# A nanobody on the surface of glutaredoxin

The nanobody covers a mixed surface on its target, a glutaredoxin from Gammaproteobacteria. A helix offers histidine, leucine and valine side chains, while a neighboring strand and the loop that follows it present phenylalanine rings, exposed backbone and acidic groups. Every structure here is modelled, and every statement about binding is a prediction calculated from that model, not a measurement.

Target sequence: MSQREETTAVFQVYSRAGCHLCEVLIEELLALARGRATVDVRDVDTRDDWRQEYGLRVPVVELEGRFLCQFELDRAAIAQALRGNAA

Starting nanobody: QVQLVESGGGLVQPGGSLRLSCAASGFTISSYTMTWVRQAPGKGPEWIAVITSGGHTHRTDSTKGRFTISRDNAKNTLYLQMTSLKPEDTALYYCAKHDSSDPEAEYRGPGTQVTVSS

Folding the sequences together gives this model.
Amino acid sequence: MSQREETTAVFQVYSRAGCHLCEVLIEELLALARGRATVDVRDVDTRDDWRQEYGLRVPVVELEGRFLCQFELDRAAIAQALRGNAA
Amino acid sequence: QVQLVESGGGLVQPGGSLRLSCAASGFTISSYTMTWVRQAPGKGPEWIAVITSGGHTHRTDSTKGRFTISRDNAKNTLYLQMTSLKPEDTALYYCAKHDSSDPEAEYRGPGTQVTVSS
Repeated sequence: MSQREETTAVFQVYSRAGCHLCEVLIEELLALARGRATVDVRDVDTRDDWRQEYGLRVPVVELEGRFLCQFELDRAAIAQALRGNAA
Repeated sequence: QVQLVESGGGLVQPGGSLRLSCAASGFTISSYTMTWVRQAPGKGPEWIAVITSGGHTHRTDSTKGRFTISRDNAKNTLYLQMTSLKPEDTALYYCAKHDSSDPEAEYRGPGTQVTVSS
């Protein structure tokens, strides 16, 4: 009997070292995602494609490549994404 | 109706200072993320600084800490304090209101020209 086949949301957070806005948003997202989804924090300065796409817009939150919010957390958008994943 | 009107630009010598203003109407600036963006001739837009609804700020490293974003909520006005201006700061500067859930739903003003020349 497998409990591992459920689809668990994986949020991507594009971030940068020293970014206070990023730290605040990540803390808020982790609190909302607890027990329901995982958070993949990505440092945009480790890859050229991330730096080009996101480097002037951090923090950016996506769900499997789909944009959800930028600069500050949209709690309603995150809650909707979590409900859609659980459905 | 959302409106943003920038002012305070002009011709300034290198090393000089300017304070840009962005007067907002039709919404409360403290409820949204607001940015300053500049666009130099022949270049794409470059955001300079951001202030969130909660008052947290971040600024681009490219200006080396010379520009500071702030707001006056009583006047519903956003500011950009610029110091130690250089010729490469010459650009059209505009403010923008952002929807945190839709990156395409940006409202921006017409901008104010800053020209740094000796």

Numbering runs sequentially along each chain, without an antibody scheme. Glutaredoxin residues are always marked as the target's; all others belong to the nanobody, whose binding loops are CDR1, CDR2 and CDR3. Each variant is built on and compared with the template, the best design so far.

## The loops facing the target's phenylalanines

What does Pro103→Gly do in CDR3?

Prediction: The variant is predicted to bind worse. Pro103 rests against target Phe67, whereas the glycine variant cannot be placed reliably on the target. Losing proline's ring probably removes a nonpolar contact and loosens the loop. The starting design remains the template.

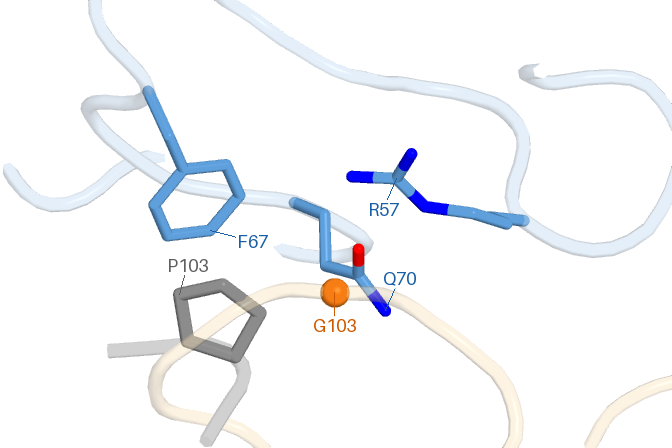
Pro103→Gly is shown with the old side chain in gray, the new in orange, and target Arg57, Phe67 and Gln70 in blue. Throughout, dashed lines are the polar contacts of just the one model drawn; a bond that most other predictions lack is treated as absent in the text.

How do Thr33→Arg in CDR1 and Thr52→Lys and Ser53→Lys in CDR2 fare together?

Prediction: The calculation disfavors them, and they are dropped. In the template, Thr33 and Ser53 hydrogen-bond to target Glu72, Thr33 also touches target Phe71, and Thr52 lies against target Leu21 and Glu72. The variant has no dependable docked arrangement. Positive charges might seem to suit a glutamate, but these long side chains may not fit where short ones sit.

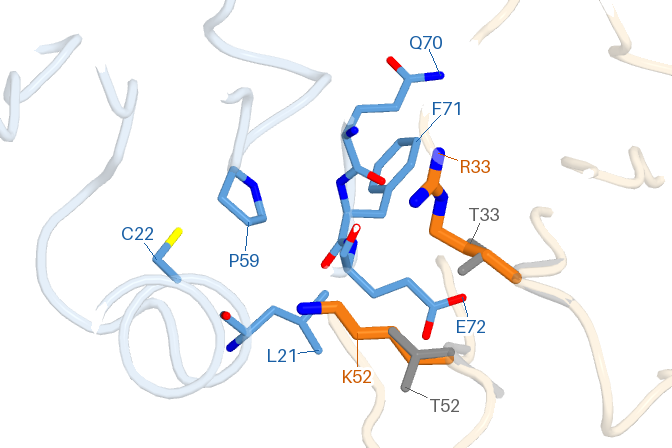
Thr52→Lys and Thr33→Arg are laid onto the template's pose, near target Leu21, Phe71 and Glu72.

What follows from Tyr32→Arg in CDR1 with Thr52→Val?

Prediction: The variant comes out about level, and the template stays. Neither residue at position 32 holds a steady contact with the target. Val52, similar in shape to threonine, keeps the contacts with target Leu21 and Glu72 and adds target Phe71, while Pro103 gains a backbone hydrogen bond to target Gln70. The threonine hydroxyl appears dispensable.

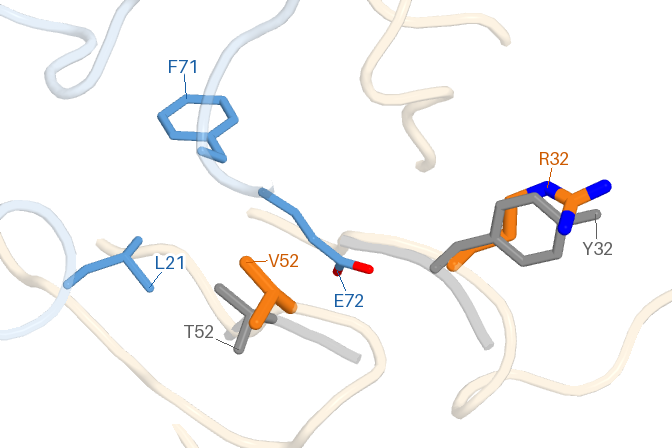
Thr52→Val and Tyr32→Arg appear with target Leu21, Phe71 and Glu72.

## The target's helix and acidic loop

How does CDR2 respond to Gly54→Ser and His56→Met?

Prediction: The modelled interface improves, and both changes enter the template. Gly54 only grazes target Glu72, whereas Ser54 hydrogen-bonds to it. His56 touches target His20 and Leu21; Met56 lies across target Leu21 and Val24, a nonpolar patch that plausibly suits its flexible chain. Framework Pro45 also reaches target Leu56, although Ser53 loses its backbone hydrogen bond to target Glu72 and His58 leaves target Leu21. This variant alone cannot divide the credit.

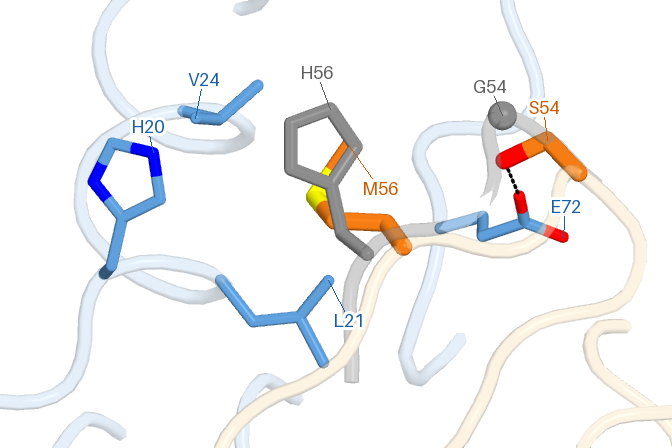
His56→Met and Gly54→Ser are drawn with target His20, Leu21, Val24 and Glu72.

What is the effect of Ser54→Leu alone?

Prediction: Computed binding is essentially unchanged, so Ser54 stays. Leucine gives up the hydrogen bond and merely brushes target Glu72, but Ser53 regains its backbone hydrogen bond to that residue. The loop seems to have interchangeable ways of holding the glutamate.

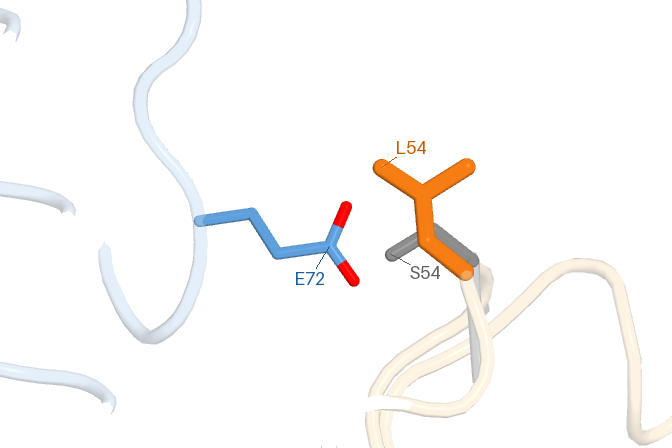
Ser54→Leu is shown beside target Glu72.

Where does a variant with Thr52→Ser, His58→Asp and, in CDR3, Ser101→Lys rank?

Prediction: It comes out ahead and becomes the template. Ser52 keeps threonine's contact with target Glu72 but not with target Leu21. His58 touches target Cys19, while Asp58 meets target His20 and hydrogen-bonds to its backbone. At position 101, a hydrogen bond to target Asp74 becomes a salt bridge, a pairing of opposite charges. Any of these changes could contribute.

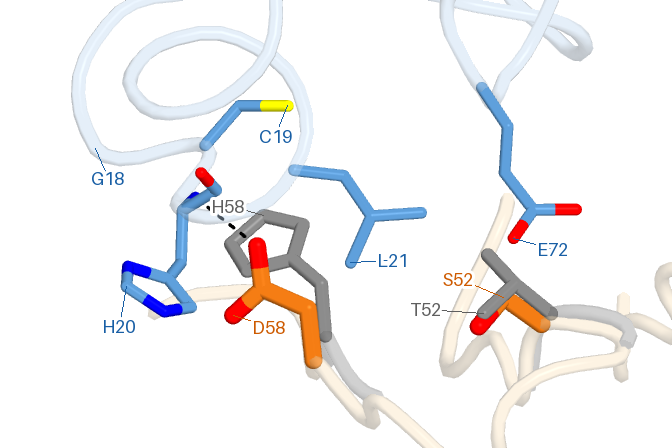
His58→Asp and Thr52→Ser appear with target Cys19, His20, Leu21 and Glu72.

What happens when Lys101→Ser reverses one of those changes?

Prediction: The calculation has no clear preference, and Lys101 is retained. The salt bridge disappears, leaving serine in only glancing contact with target Phe67 and Asp74. The bridge therefore seems to add little, perhaps because water competes for both charges, and the preceding gain more likely comes from position 52, position 58 or both.

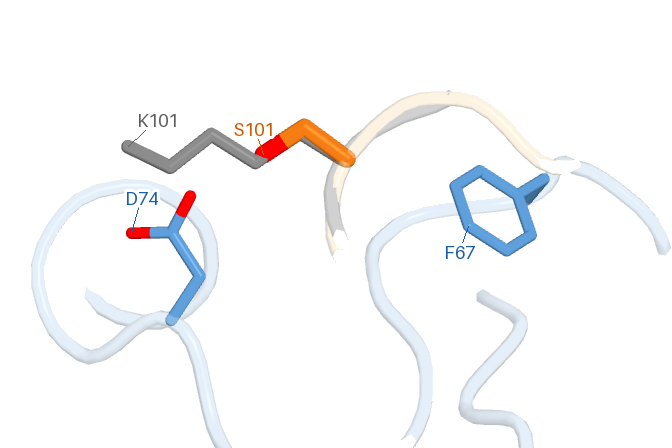
Lys101→Ser is drawn with target Phe67 and Asp74.

How do the aromatic changes Met56→Tyr and Asp58→Trp fare?

Prediction: The modelled interface deteriorates sharply, and neither is kept. Tyr56 still covers target Leu21 and Val24 but lacks the contact that Met56 makes with target His20 in this template. Trp58 touches target Cys19 and hydrogen-bonds to the backbone of target Gly18 instead of target His20. Val50 loses target Leu21, although framework Trp47 gains target Phe71. The large rings may shift how CDR2 sits on the helix.

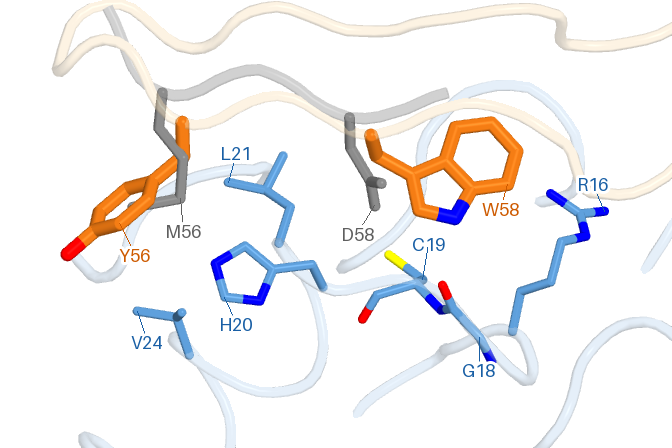
Asp58→Trp and Met56→Tyr are shown with target Gly18, Cys19, His20, Leu21 and Val24.

## CDR1 beside target Phe71

What does Thr33→Leu do?

Prediction: This variant is predicted to bind far worse and is set aside. Leucine touches target Phe71, as threonine does. Elsewhere, Ser54 loses its hydrogen bond to target Glu72, and Asp58 gains one to the backbone of target Leu21. These shifts hardly explain so large a drop, though a wholly nonpolar side chain may be a poor neighbor for the glutamate.

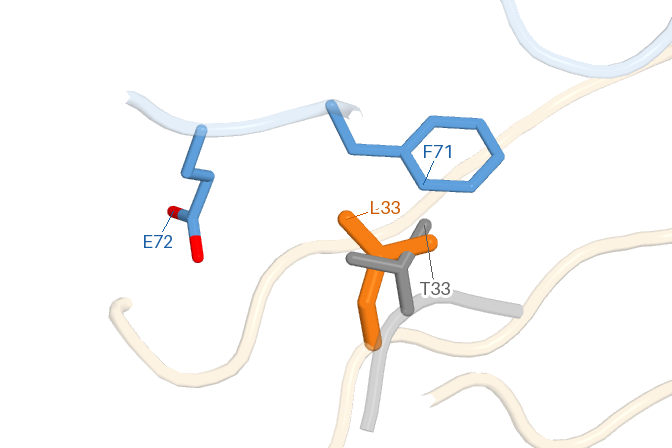
Thr33→Leu appears beside target Phe71 and Glu72.

What does Thr33→His do?

Prediction: This variant is predicted to bind better, and His33 joins the template. Where threonine now touches only target Phe71, histidine also reaches target Glu72, and Thr35 comes against target Phe71. A flat, polar ring plausibly suits the boundary between an aromatic group and an acid. Given the leucine result, extra size alone is unlikely to be the reason.

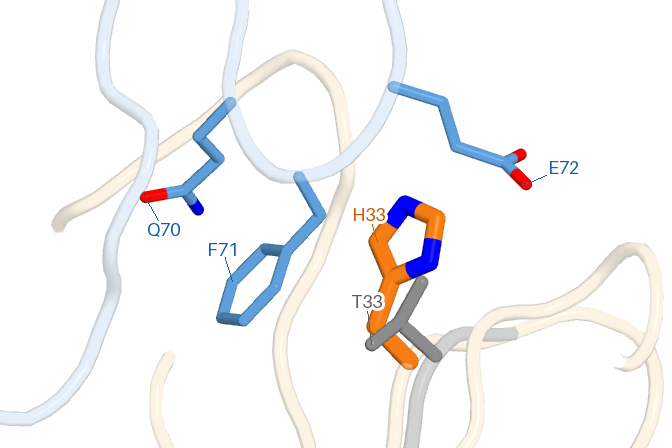
Thr33→His appears beside target Gln70, Phe71 and Glu72.

## CDR2 around target Leu21

How does the interface respond to Asp58→Ser?

Prediction: The calculation favors the change, which is carried forward. Asp58 touches target Cys19 and His20 and hydrogen-bonds to the latter's backbone. Ser58 still touches target Cys19 and bonds to the backbone of both target His20 and Leu21, while Trp47 gains contact with target Arg16. A small, neutral hydroxyl may fit the start of this helix without the cost of shielding a charge from water.

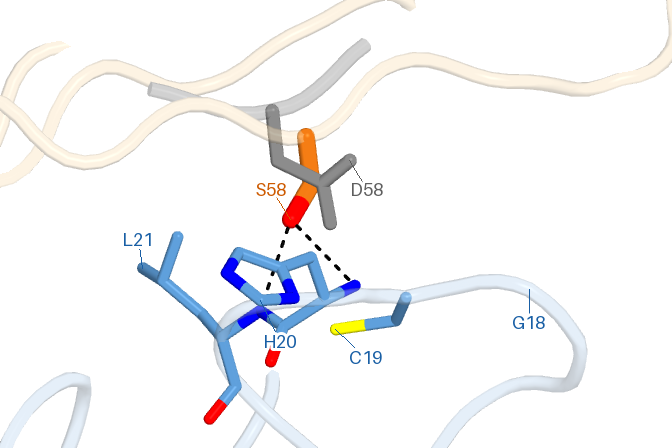
Asp58→Ser is drawn with target Gly18, Cys19, His20 and Leu21.

What follows from Ser52→Tyr?

Prediction: The variant falls far behind, and Ser52 stays. In the current template, serine nestles against target Leu21 and Glu72 and hydrogen-bonds to the glutamate. With tyrosine, the model settles on no trustworthy placement. The space probably admits only small residues, which agrees with serine, threonine and valine all being accommodated.

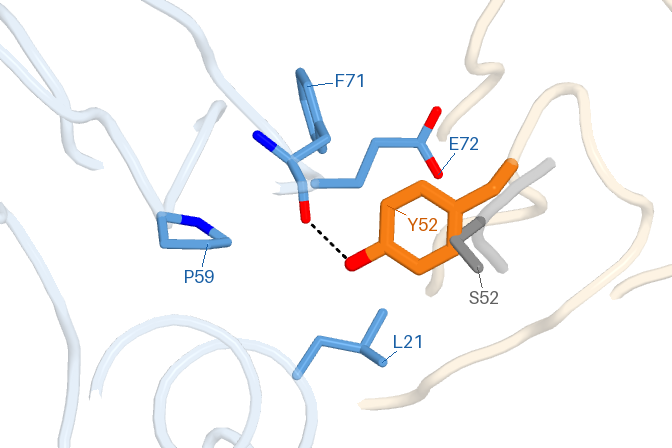
Ser52→Tyr is shown with target Leu21, Pro59, Phe71 and Glu72.

Where do Val50→Leu, Ser52→Arg and Thr57→Tyr leave the design?

Prediction: It is strongly disfavored by the calculation, so the template stands. Leu50 keeps valine's contacts with target Leu21 and Phe71, and position 57 stays at the fringe of the interface. Arg52 still touches target Leu21 and Glu72, but its hydrogen bond goes to the backbone of target Phe71 instead of the glutamate. Ser54 also loses its hydrogen bond to target Glu72 and Met56 leaves target His20, while Ser58 gains packing against target Leu21. Crowding at position 52 would fit the earlier variants, but is not isolated here.

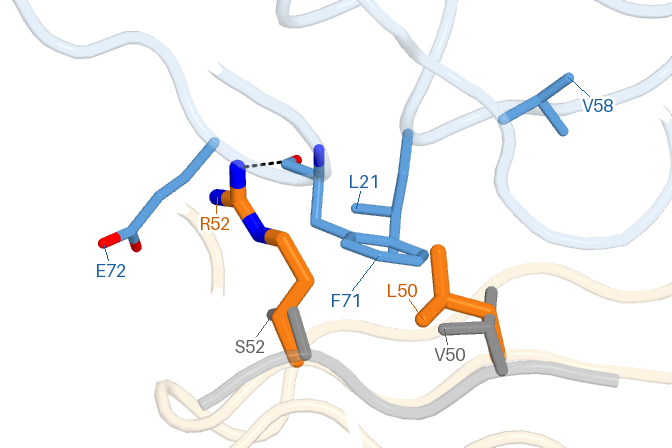
Ser52→Arg and Val50→Leu appear with target Leu21, Val58, Phe71 and Glu72.

What is the combined effect of His33→Tyr, Val50→Ile and Ser58→Glu?

Prediction: Binding is expected to be far worse, and none is adopted. Each new residue keeps its predecessor's contacts; Tyr33 even adds a hydrogen bond to target Glu72, and Glu58 adds packing against target His20. The losses lie elsewhere: Ser52 no longer touches or bonds to target Glu72, and Trp47 parts from target Arg16. Larger side chains may gain contacts at their neighbors' expense.

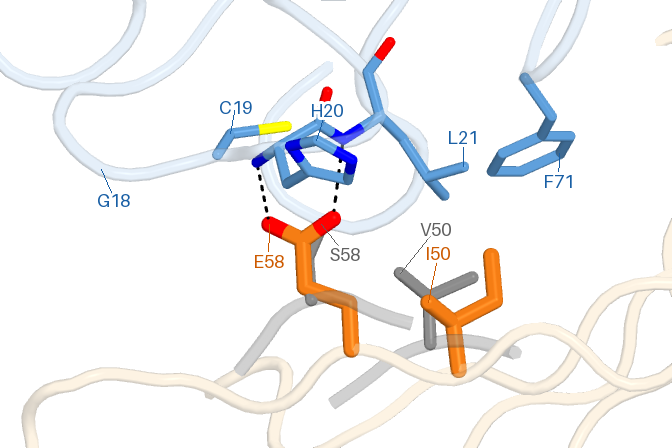
Ser58→Glu and Val50→Ile are drawn with target Cys19, His20, Leu21 and Phe71.

How does Val50→Ile fare alongside Met56→Thr and Thr57→Arg?

Prediction: The modelled interface deteriorates greatly, and the template is unchanged. Ile50 meets target Leu21 and Phe71 as valine does, and Arg57 only skims target His20. Met56 spans target His20, Leu21 and Val24, but the shorter Thr56 reaches only the leucine; Ser58 also loses target Cys19. Reduced coverage of the helix is a plausible cause, though Ile50, shared with the previous variant, may also matter.

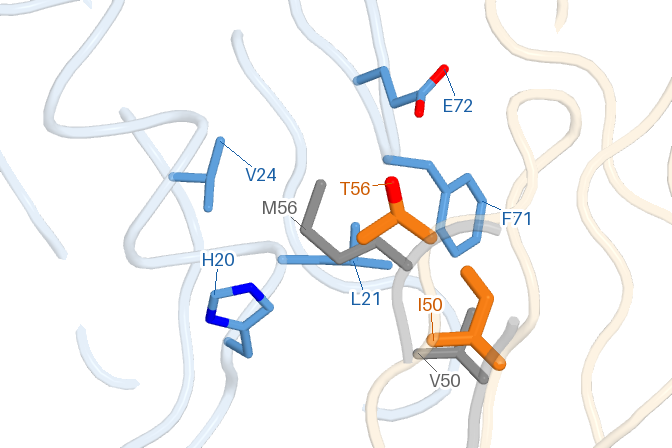
Met56→Thr and Val50→Ile are shown with target His20, Leu21, Val24 and Phe71.

## CDR3 along the target's strand

What happens with Asp99→Leu, Asp102→Thr and Pro103→Asn?

Prediction: The variant comes out far behind and is not kept. Position 99 retains its hydrogen bond to target Gln70, which uses the nanobody's backbone, and position 102 remains peripheral. Asn103 trades proline's packing against target Phe67 for faint contacts with target Glu53, Arg57 and Phe67. Further away, Trp47, Met56 and Ser58 lose target Arg16, His20 and Cys19 respectively, although Ser58 gains packing against target Leu21. The glycine variant makes the missing proline a likely contributor, but removing the aspartates could also play a part.

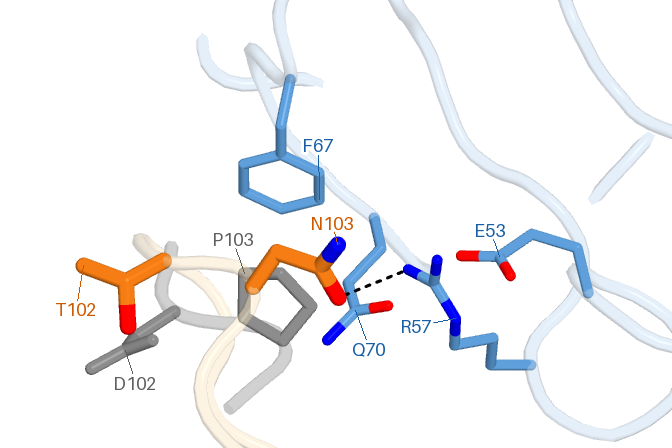
Pro103→Asn and Asp102→Thr appear with target Glu53, Arg57, Phe67 and Gln70.

## The whole interface

The best design is the template established by Asp58→Ser. Relative to the start, it carries Thr33→His, Thr52→Ser, Gly54→Ser, His56→Met, His58→Ser and Ser101→Lys. It is predicted to bind far better than the starting nanobody, and its interface is modelled with confidence.

Final nanobody: QVQLVESGGGLVQPGGSLRLSCAASGFTISSYHMTWVRQAPGKGPEWIAVISSSGMTSRTDSTKGRFTISRDNAKNTLYLQMTSLKPEDTALYYCAKHDSKDPEAEYRGPGTQVTVSS

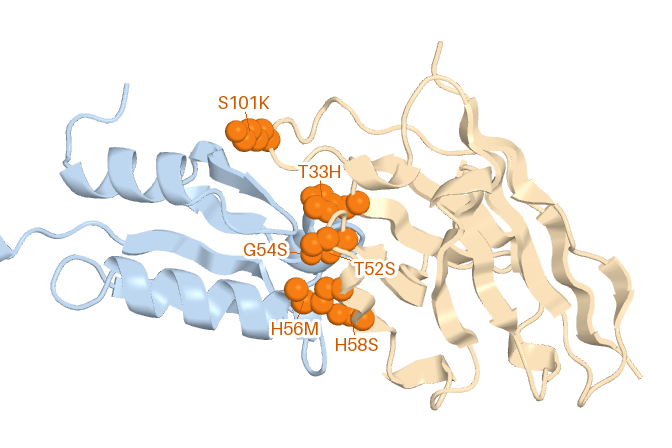
The whole complex shows the target in pale blue and the nanobody in pale orange, with side chains that differ from the start as orange spheres.

Around target Phe71 and Glu72, the predictions favor histidine's polar ring at position 33 and a small residue at 52, with serines at 52 to 54 supplying hydrogen bonds to the glutamate. Along the target's helix, they favor a flexible nonpolar chain such as Met56 and a small hydroxyl at 58 that can reach the backbone, while Val50 bridges target Leu21 and Phe71. In the favored model, CDR3 holds target Gln70 through the backbone of Asp99 and Ser100 and sets Pro103 against target Phe67. Framework Val37, Pro45 and Trp47 cover target Leu56.

Positions 54 and 101 show some latitude, even though their side chains make polar contacts. The predictions argue against leucine at 33, tyrosine at 52 and giving up Pro103. Less certainly, because the evidence comes from combined changes, they also disfavor long positive side chains crowded around target Glu72, larger residues at 50 and 58, and threonine or tyrosine in place of Met56.